The binder covers a patch of a RimI-like acetylase from Propionibacteriales, made up of a short proline-bearing helix, the glycine-rich loop that follows it and one face of a neighbouring helix. The binder, a 94-residue miniprotein, meets this surface with three helices and a loop.

Target sequence: MIIRPVRESDIESLHQNRLCGLTIDETTTLVMSAIDEEHGRDSRFLVAAEKDGGVVGMTTVKRLEHRLCRHRAELGGLVILPVARGTGLARRIVDAAGSHASDWGCSILEVSCRGGTHAEKAYIGLGFQVWGQLPGGYHDHDGLVFDEVRLWTSLPTKTP

Starting binder sequence: GLEEILKEFEAEVYKKVYDFDGEGNDPTEYILDVIIYLLRKKANLSEEEVRKLVEYLMTLNEEELKKILYRMAEAVEKNPEKLTYEQVVKVFSQ

All structures and outcomes here are computed, so every change in binding is a prediction rather than a measurement. Each variant swaps binder residues in the baseline, the best design so far.

## Variant 1

With p.Glu10Tyr, p.Asn25Tyr and p.Leu32Met, the design is a poorer predicted binder. In the baseline, Glu10 in helix 1 forms a salt bridge with target Lys121, loop residue Asn25 lies against target Arg114 and Phe146, and Leu32 in helix 2 meets target Pro82. The variant cannot be placed reliably, though losing the charge pair is one plausible cost.

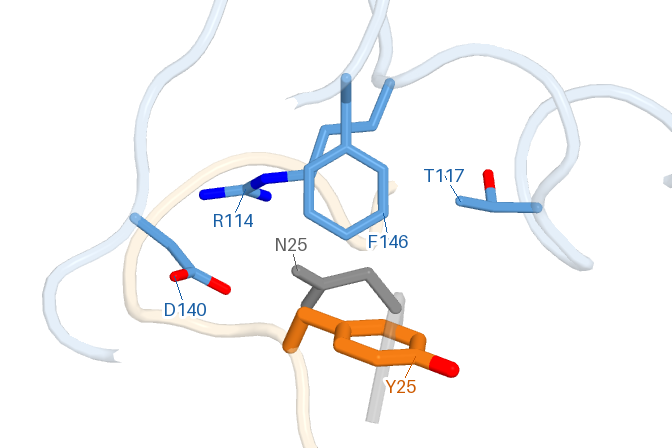
The p.Asn25Tyr swap, laid onto the baseline pose near target Arg114 and Phe146, with the old side chain gray, the new one orange and target residues blue. Dashes in these pictures mark polar contacts in a single prediction; a bond that most other predictions lack is treated as absent in the text.

## Variant 2

Combining p.Tyr18His, p.Gly24Ala and p.Ile36Val gives a much poorer predicted binder. In the binder's loop, Tyr18 covers target Gly86 and Gly24 grazes target residues 117 to 119; Ile36 in helix 2 rests against target Pro82 and Arg85. No dependable pose emerges, but the smaller side chains at 18 and 36 may bury less surface.

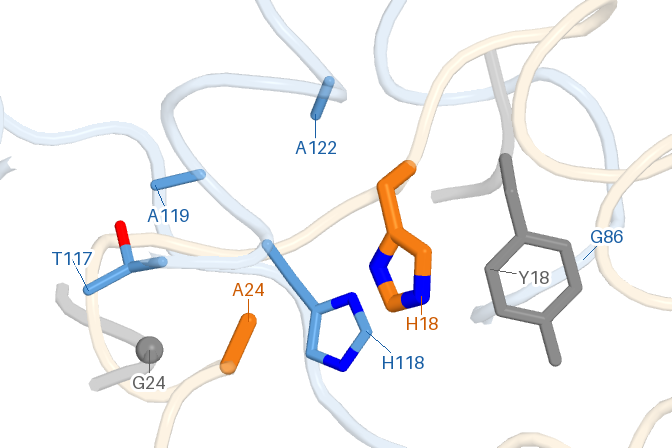
The p.Tyr18His and p.Gly24Ala swaps beside target Gly86, Thr117 and His118.

## Variant 3

The pair p.Glu29Asp and p.Val54Trp makes a far poorer predicted binder. Baseline Glu29 in helix 2 pairs with target Arg85, and Val54 in helix 3 fits against target Pro82 and Val83. The new arrangement is uncertain: aspartate may fall short of the arginine, or tryptophan may be too bulky.

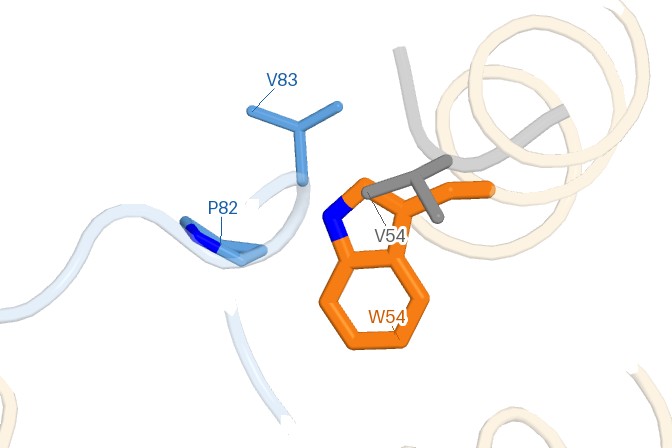
The p.Val54Trp swap beside target Pro82 and Val83.

## Variant 4

Swapping in p.Glu10Lys and p.Tyr30Asp yields a poorer predicted binder, with no trustworthy pose. Lysine would put a like charge opposite target Lys121, while aspartate removes the helix 2 ring that lies against target His118. Either could be responsible.

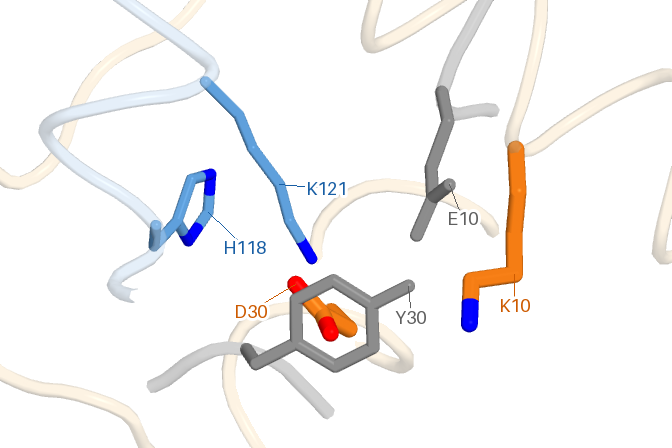
The p.Tyr30Asp and p.Glu10Lys swaps with target His118 and Lys121.

## Variant 5

Together, p.Asp33Asn, p.Val54Ile and p.Met58Val make a better predicted binder. In helix 2, binder Asp33 has a salt bridge to target Arg85 and a hydrogen bond to target His118; asparagine keeps just a hydrogen bond to the arginine. Binder Ile54 still contacts target Pro82 and Val83, and binder Val58 the proline. These branched helix 3 side chains may fit the nonpolar patch more closely. All three swaps enter the baseline.

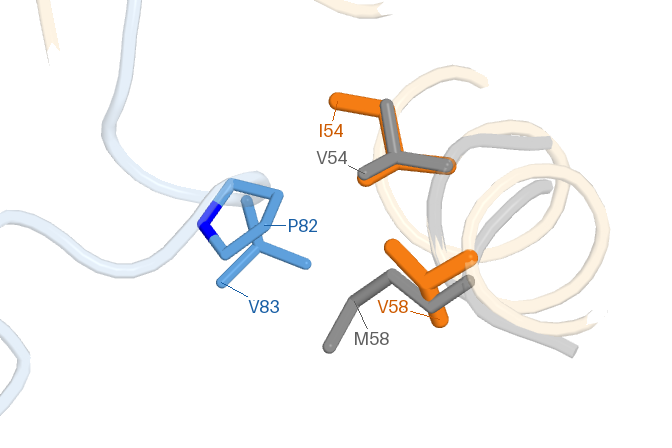
The p.Val54Ile and p.Met58Val swaps against target Pro82 and Val83.

## Variant 6

With p.Val13Ile and p.Lys16Gly, the design becomes a far better predicted binder. In helix 1, the larger Ile13 reaches target Lys121 as well as Ala122. Loop residue Lys16 contacts target Gly125, whereas glycine only skims that area, and binder Glu23 gains a salt bridge to target Arg114. Added nonpolar contact and a more flexible loop could both contribute. Both swaps are kept.

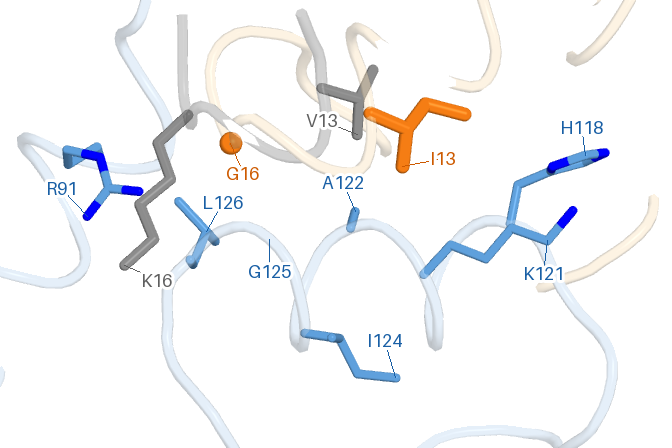
The p.Lys16Gly and p.Val13Ile swaps near target Arg91, Lys121, Ala122 and Gly125.

## Variant 7

Introducing p.Tyr18Trp and p.Ile36Val produces a poorer predicted binder. Tryptophan covers target Gly86 as tyrosine does, but valine, one carbon shorter than isoleucine, largely loses touch with target Pro82 and Arg85. That gap is a plausible cause, although the swap is not tested alone.

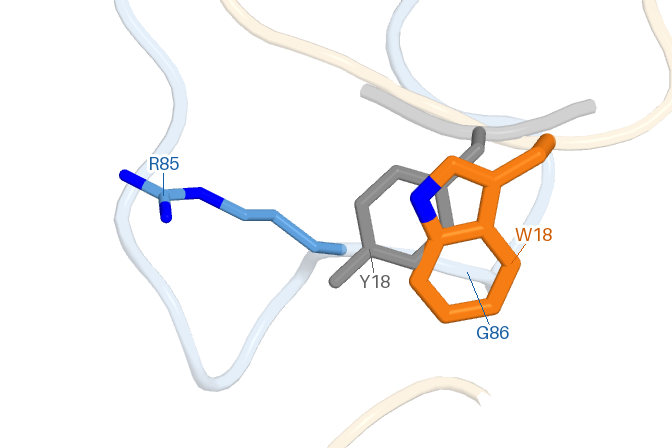
The p.Tyr18Trp swap beside target Arg85 and Gly86.

## Variant 8

The variant carrying p.Arg40Val and p.Arg51Lys is a much poorer predicted binder, and its placement is unresolved. Baseline Arg40 in helix 2 hydrogen-bonds to the backbone of target Val83 and Arg85, which a valine side chain cannot do. Arg51 in helix 3 pairs with target Glu50 and touches target Val83. Lysine retains that charge, so suspicion falls mainly on position 40.

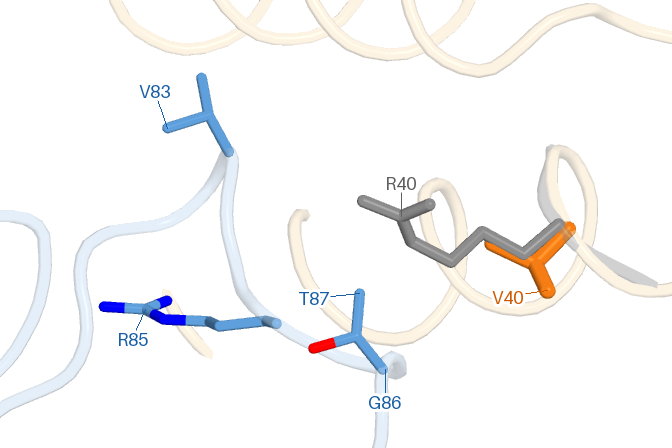
The p.Arg40Val swap, laid onto the baseline pose near target Val83, Arg85 and Gly86.

## Variant 9

Adding p.Glu4Phe, p.Gly24Gln and p.Asn33Asp leaves the design about as good a predicted binder as before. Binder position 4, in helix 1, has no lasting target contact with either residue. Binder Gln24 gains a hydrogen bond to target His118, and Asp33 regains its bonds to target Arg85 and His118. These extra polar contacts bring no net benefit, perhaps because they replace bonds to water.

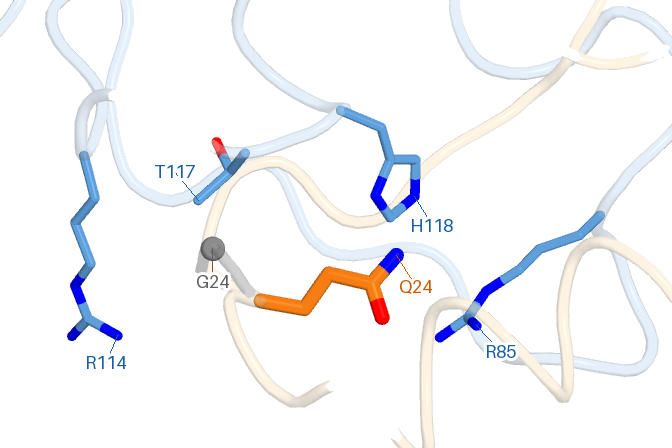
The p.Gly24Gln swap near target Arg114, Thr117 and His118.

## Variant 10

After p.Asp19Val and p.Asn33Asp, the design is neither a better nor a poorer predicted binder. Binder loop residue Asp19 hydrogen-bonds to the backbone of target Gly86, Leu89 and Ala90; valine loses these bonds and only brushes the target. Binder Asp33 recovers its salt bridge to target Arg85. This might compensate, or the backbone bonds may matter less than they appear to.

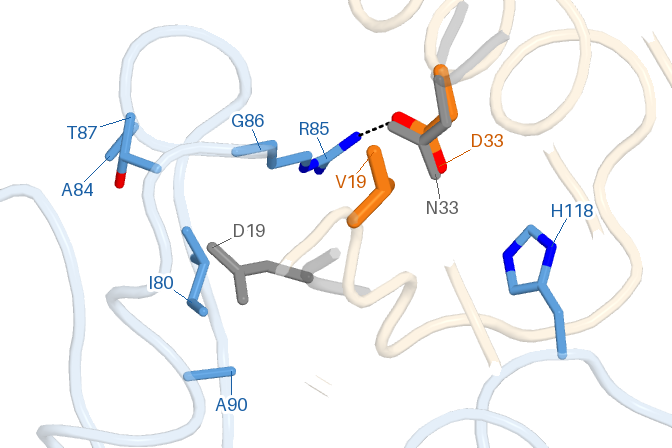
The p.Asp19Val and p.Asn33Asp swaps around target Arg85, Gly86 and Ala90.

## Variant 11

Pairing p.Phe20His with p.Arg40Ile gives a far poorer predicted binder that lacks a credible pose. Histidine makes the loop ring facing target Ala122 more polar, and isoleucine cannot supply the backbone hydrogen bonds of binder Arg40. The result echoes variant 8, though position 20 may share the blame.

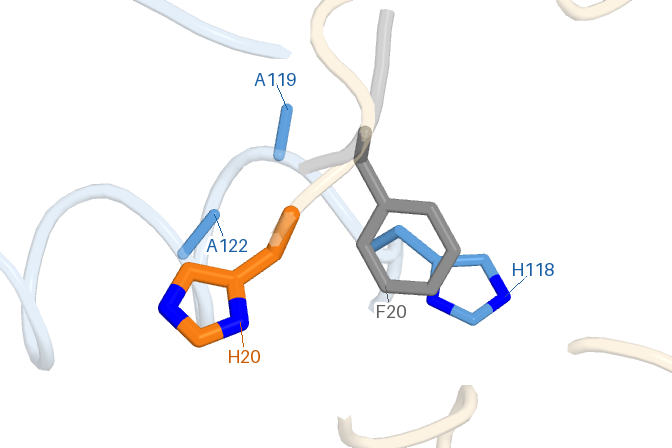
The p.Phe20His swap beside target His118, Ala119 and Ala122.

## Variant 12

With p.Asp19Pro and p.Arg51Asp, the variant is a comparable predicted binder to the baseline. Proline gives up the backbone hydrogen bonds but still touches target Ile80 and Arg85, again suggesting that binder Asp19 is replaceable. Binder position 51 stays against target Val83 and changes salt-bridge partner from target Glu50 to target Lys51. Those oppositely charged neighbours may explain why reversing the charge is tolerated.

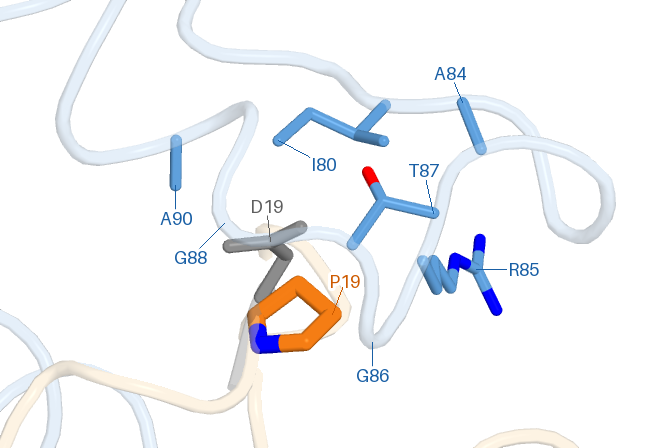
The p.Asp19Pro swap near target Ile80, Arg85 and Gly86.

## Variant 13

The swaps p.Val17Ala and p.Tyr30Leu give an essentially unchanged predicted binder. Binder loop residue Val17 only grazes target Gly88, so alanine has little contact to lose. Leucine takes over tyrosine's contact with target His118, suggesting that nonpolar bulk suffices there.

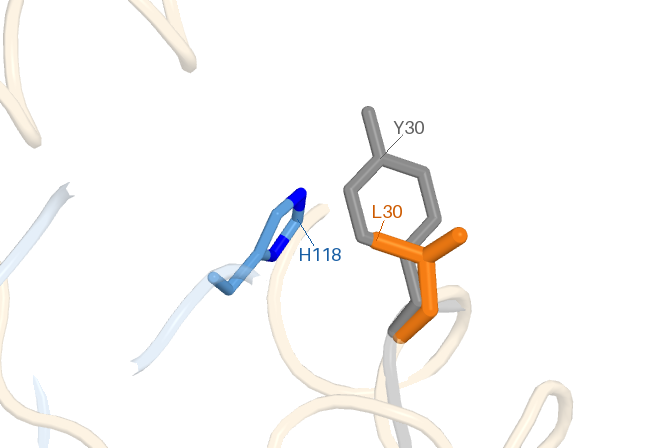
The p.Tyr30Leu swap against target His118.

## Variant 14

A variant with p.Ile5Val and p.Tyr18Phe is a better predicted binder. Binder position 5, in helix 1, has no steady target contact before or after. Phenylalanine, lacking tyrosine's hydroxyl, touches target Arg85 as well as Gly86. Binder Asp19 meanwhile loses contact with target Ile80 and Arg85 but gains a hydrogen bond to the backbone of target Arg91. A better-seated ring is the likelier explanation, and both swaps are carried forward.

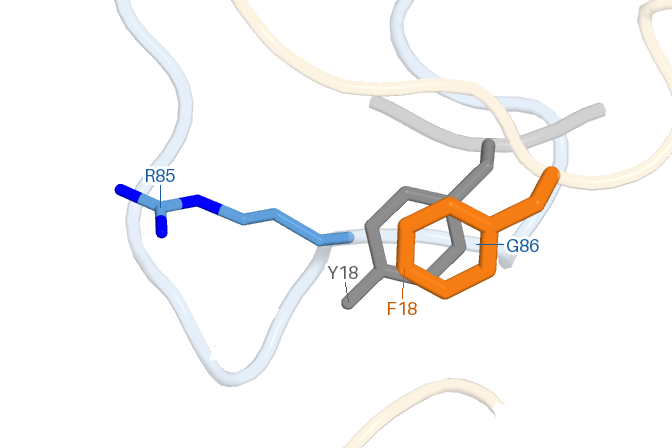
The p.Tyr18Phe swap against target Arg85 and Gly86.

## Variant 15

Making p.Ile36Met and p.Arg51Thr results in a much poorer predicted binder. Methionine keeps contact with target Pro82 and adds target Arg85, but short, neutral threonine loses both the salt bridge to target Glu50 and the contact with target Val83. Binder Phe18 also slips off target Arg85. The losses at position 51 offer the most direct explanation.

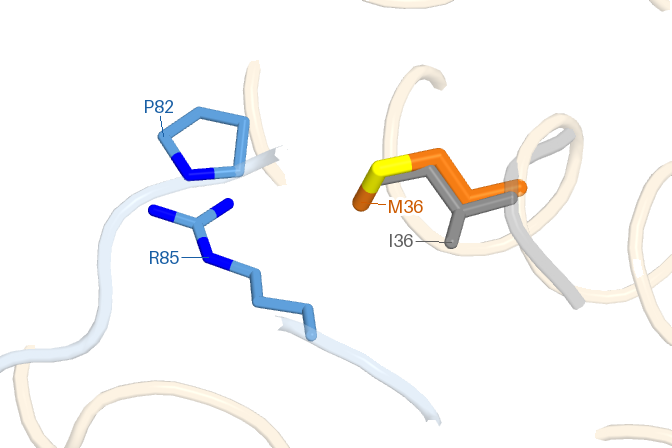
The p.Ile36Met swap beside target Pro82 and Arg85.

## Variant 16

Exchanging two helix 3 residues, through p.Ile54Val and p.Val58Ile, makes a poorer predicted binder. Both keep their target partners, Pro82 and Val83 for the first and Pro82 for the second, so these contacts do not explain the result. Binder Asp19 loses hydrogen bonds to the backbone of target Gly86 and Arg91, hinting at a subtle change in fit.

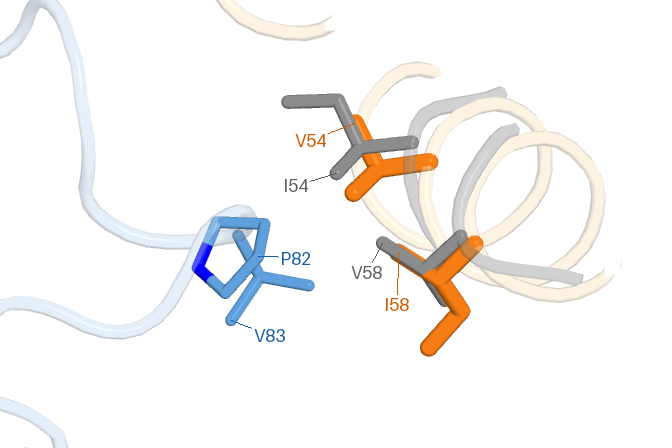
The p.Ile54Val and p.Val58Ile swaps against target Pro82 and Val83.

## Variant 17

With p.Gly16Pro and p.Arg51Tyr, the design is a far poorer predicted binder. Proline loses glycine's faint contacts with target Arg91 and Gly125, while tyrosine touches target Val83 but forms no salt bridge. The binder shifts, and its Phe18 leaves target Arg85 and Gly86. A stiffened loop, the missing charge or both may be responsible.

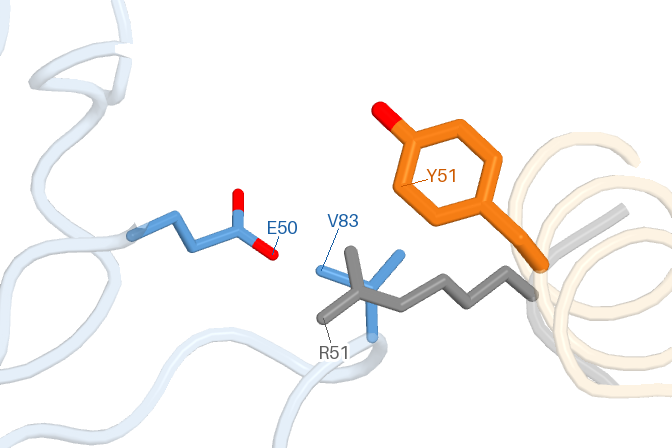
The p.Arg51Tyr swap near target Glu50 and Val83.

## The resulting design

The best design is variant 14, a far better predicted binder than the start, with a confidently modelled interface. It carries p.Ile5Val, p.Val13Ile, p.Lys16Gly, p.Tyr18Phe, p.Asp33Asn, p.Val54Ile and p.Met58Val.

Final binder sequence: GLEEVLKEFEAEIYKGVFDFDGEGNDPTEYILNVIIYLLRKKANLSEEEVRKLIEYLVTLNEEELKKILYRMAEAVEKNPEKLTYEQVVKVFSQ

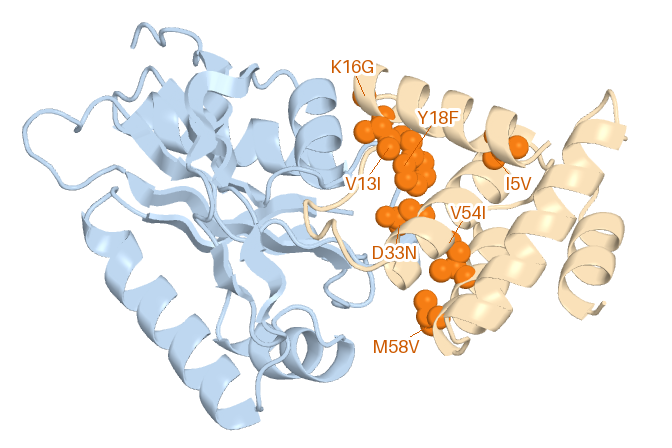
The final complex, with the target pale blue, the binder pale orange and side chains that differ from the start as orange spheres.

Because swaps are always combined, preferences at single positions are inferences. The predictions favor branched nonpolar side chains around target Pro82 and Val83, namely binder Ile36, Ile54 and Val58. They also favor binder Ile13 against target Lys121 and Ala122, a flexible Gly16, and phenylalanines at binder positions 18 and 20, facing target Gly86 and Ala122 respectively. Binder position 30 accepts tyrosine or leucine against target His118.

Among polar contacts, the predictions favor keeping binder Arg40 on the target's backbone, binder Glu10 and Glu29 opposite target Lys121 and Arg85, and a salt-bridging arginine or aspartate at binder position 51. Binder positions 19 and 33 appear more forgiving. Changes to avoid in the binder are a nonpolar residue at 40, a neutral one at 51, a shorter one at 36, tryptophan at 54, proline at 16 and histidine at 18 or 20.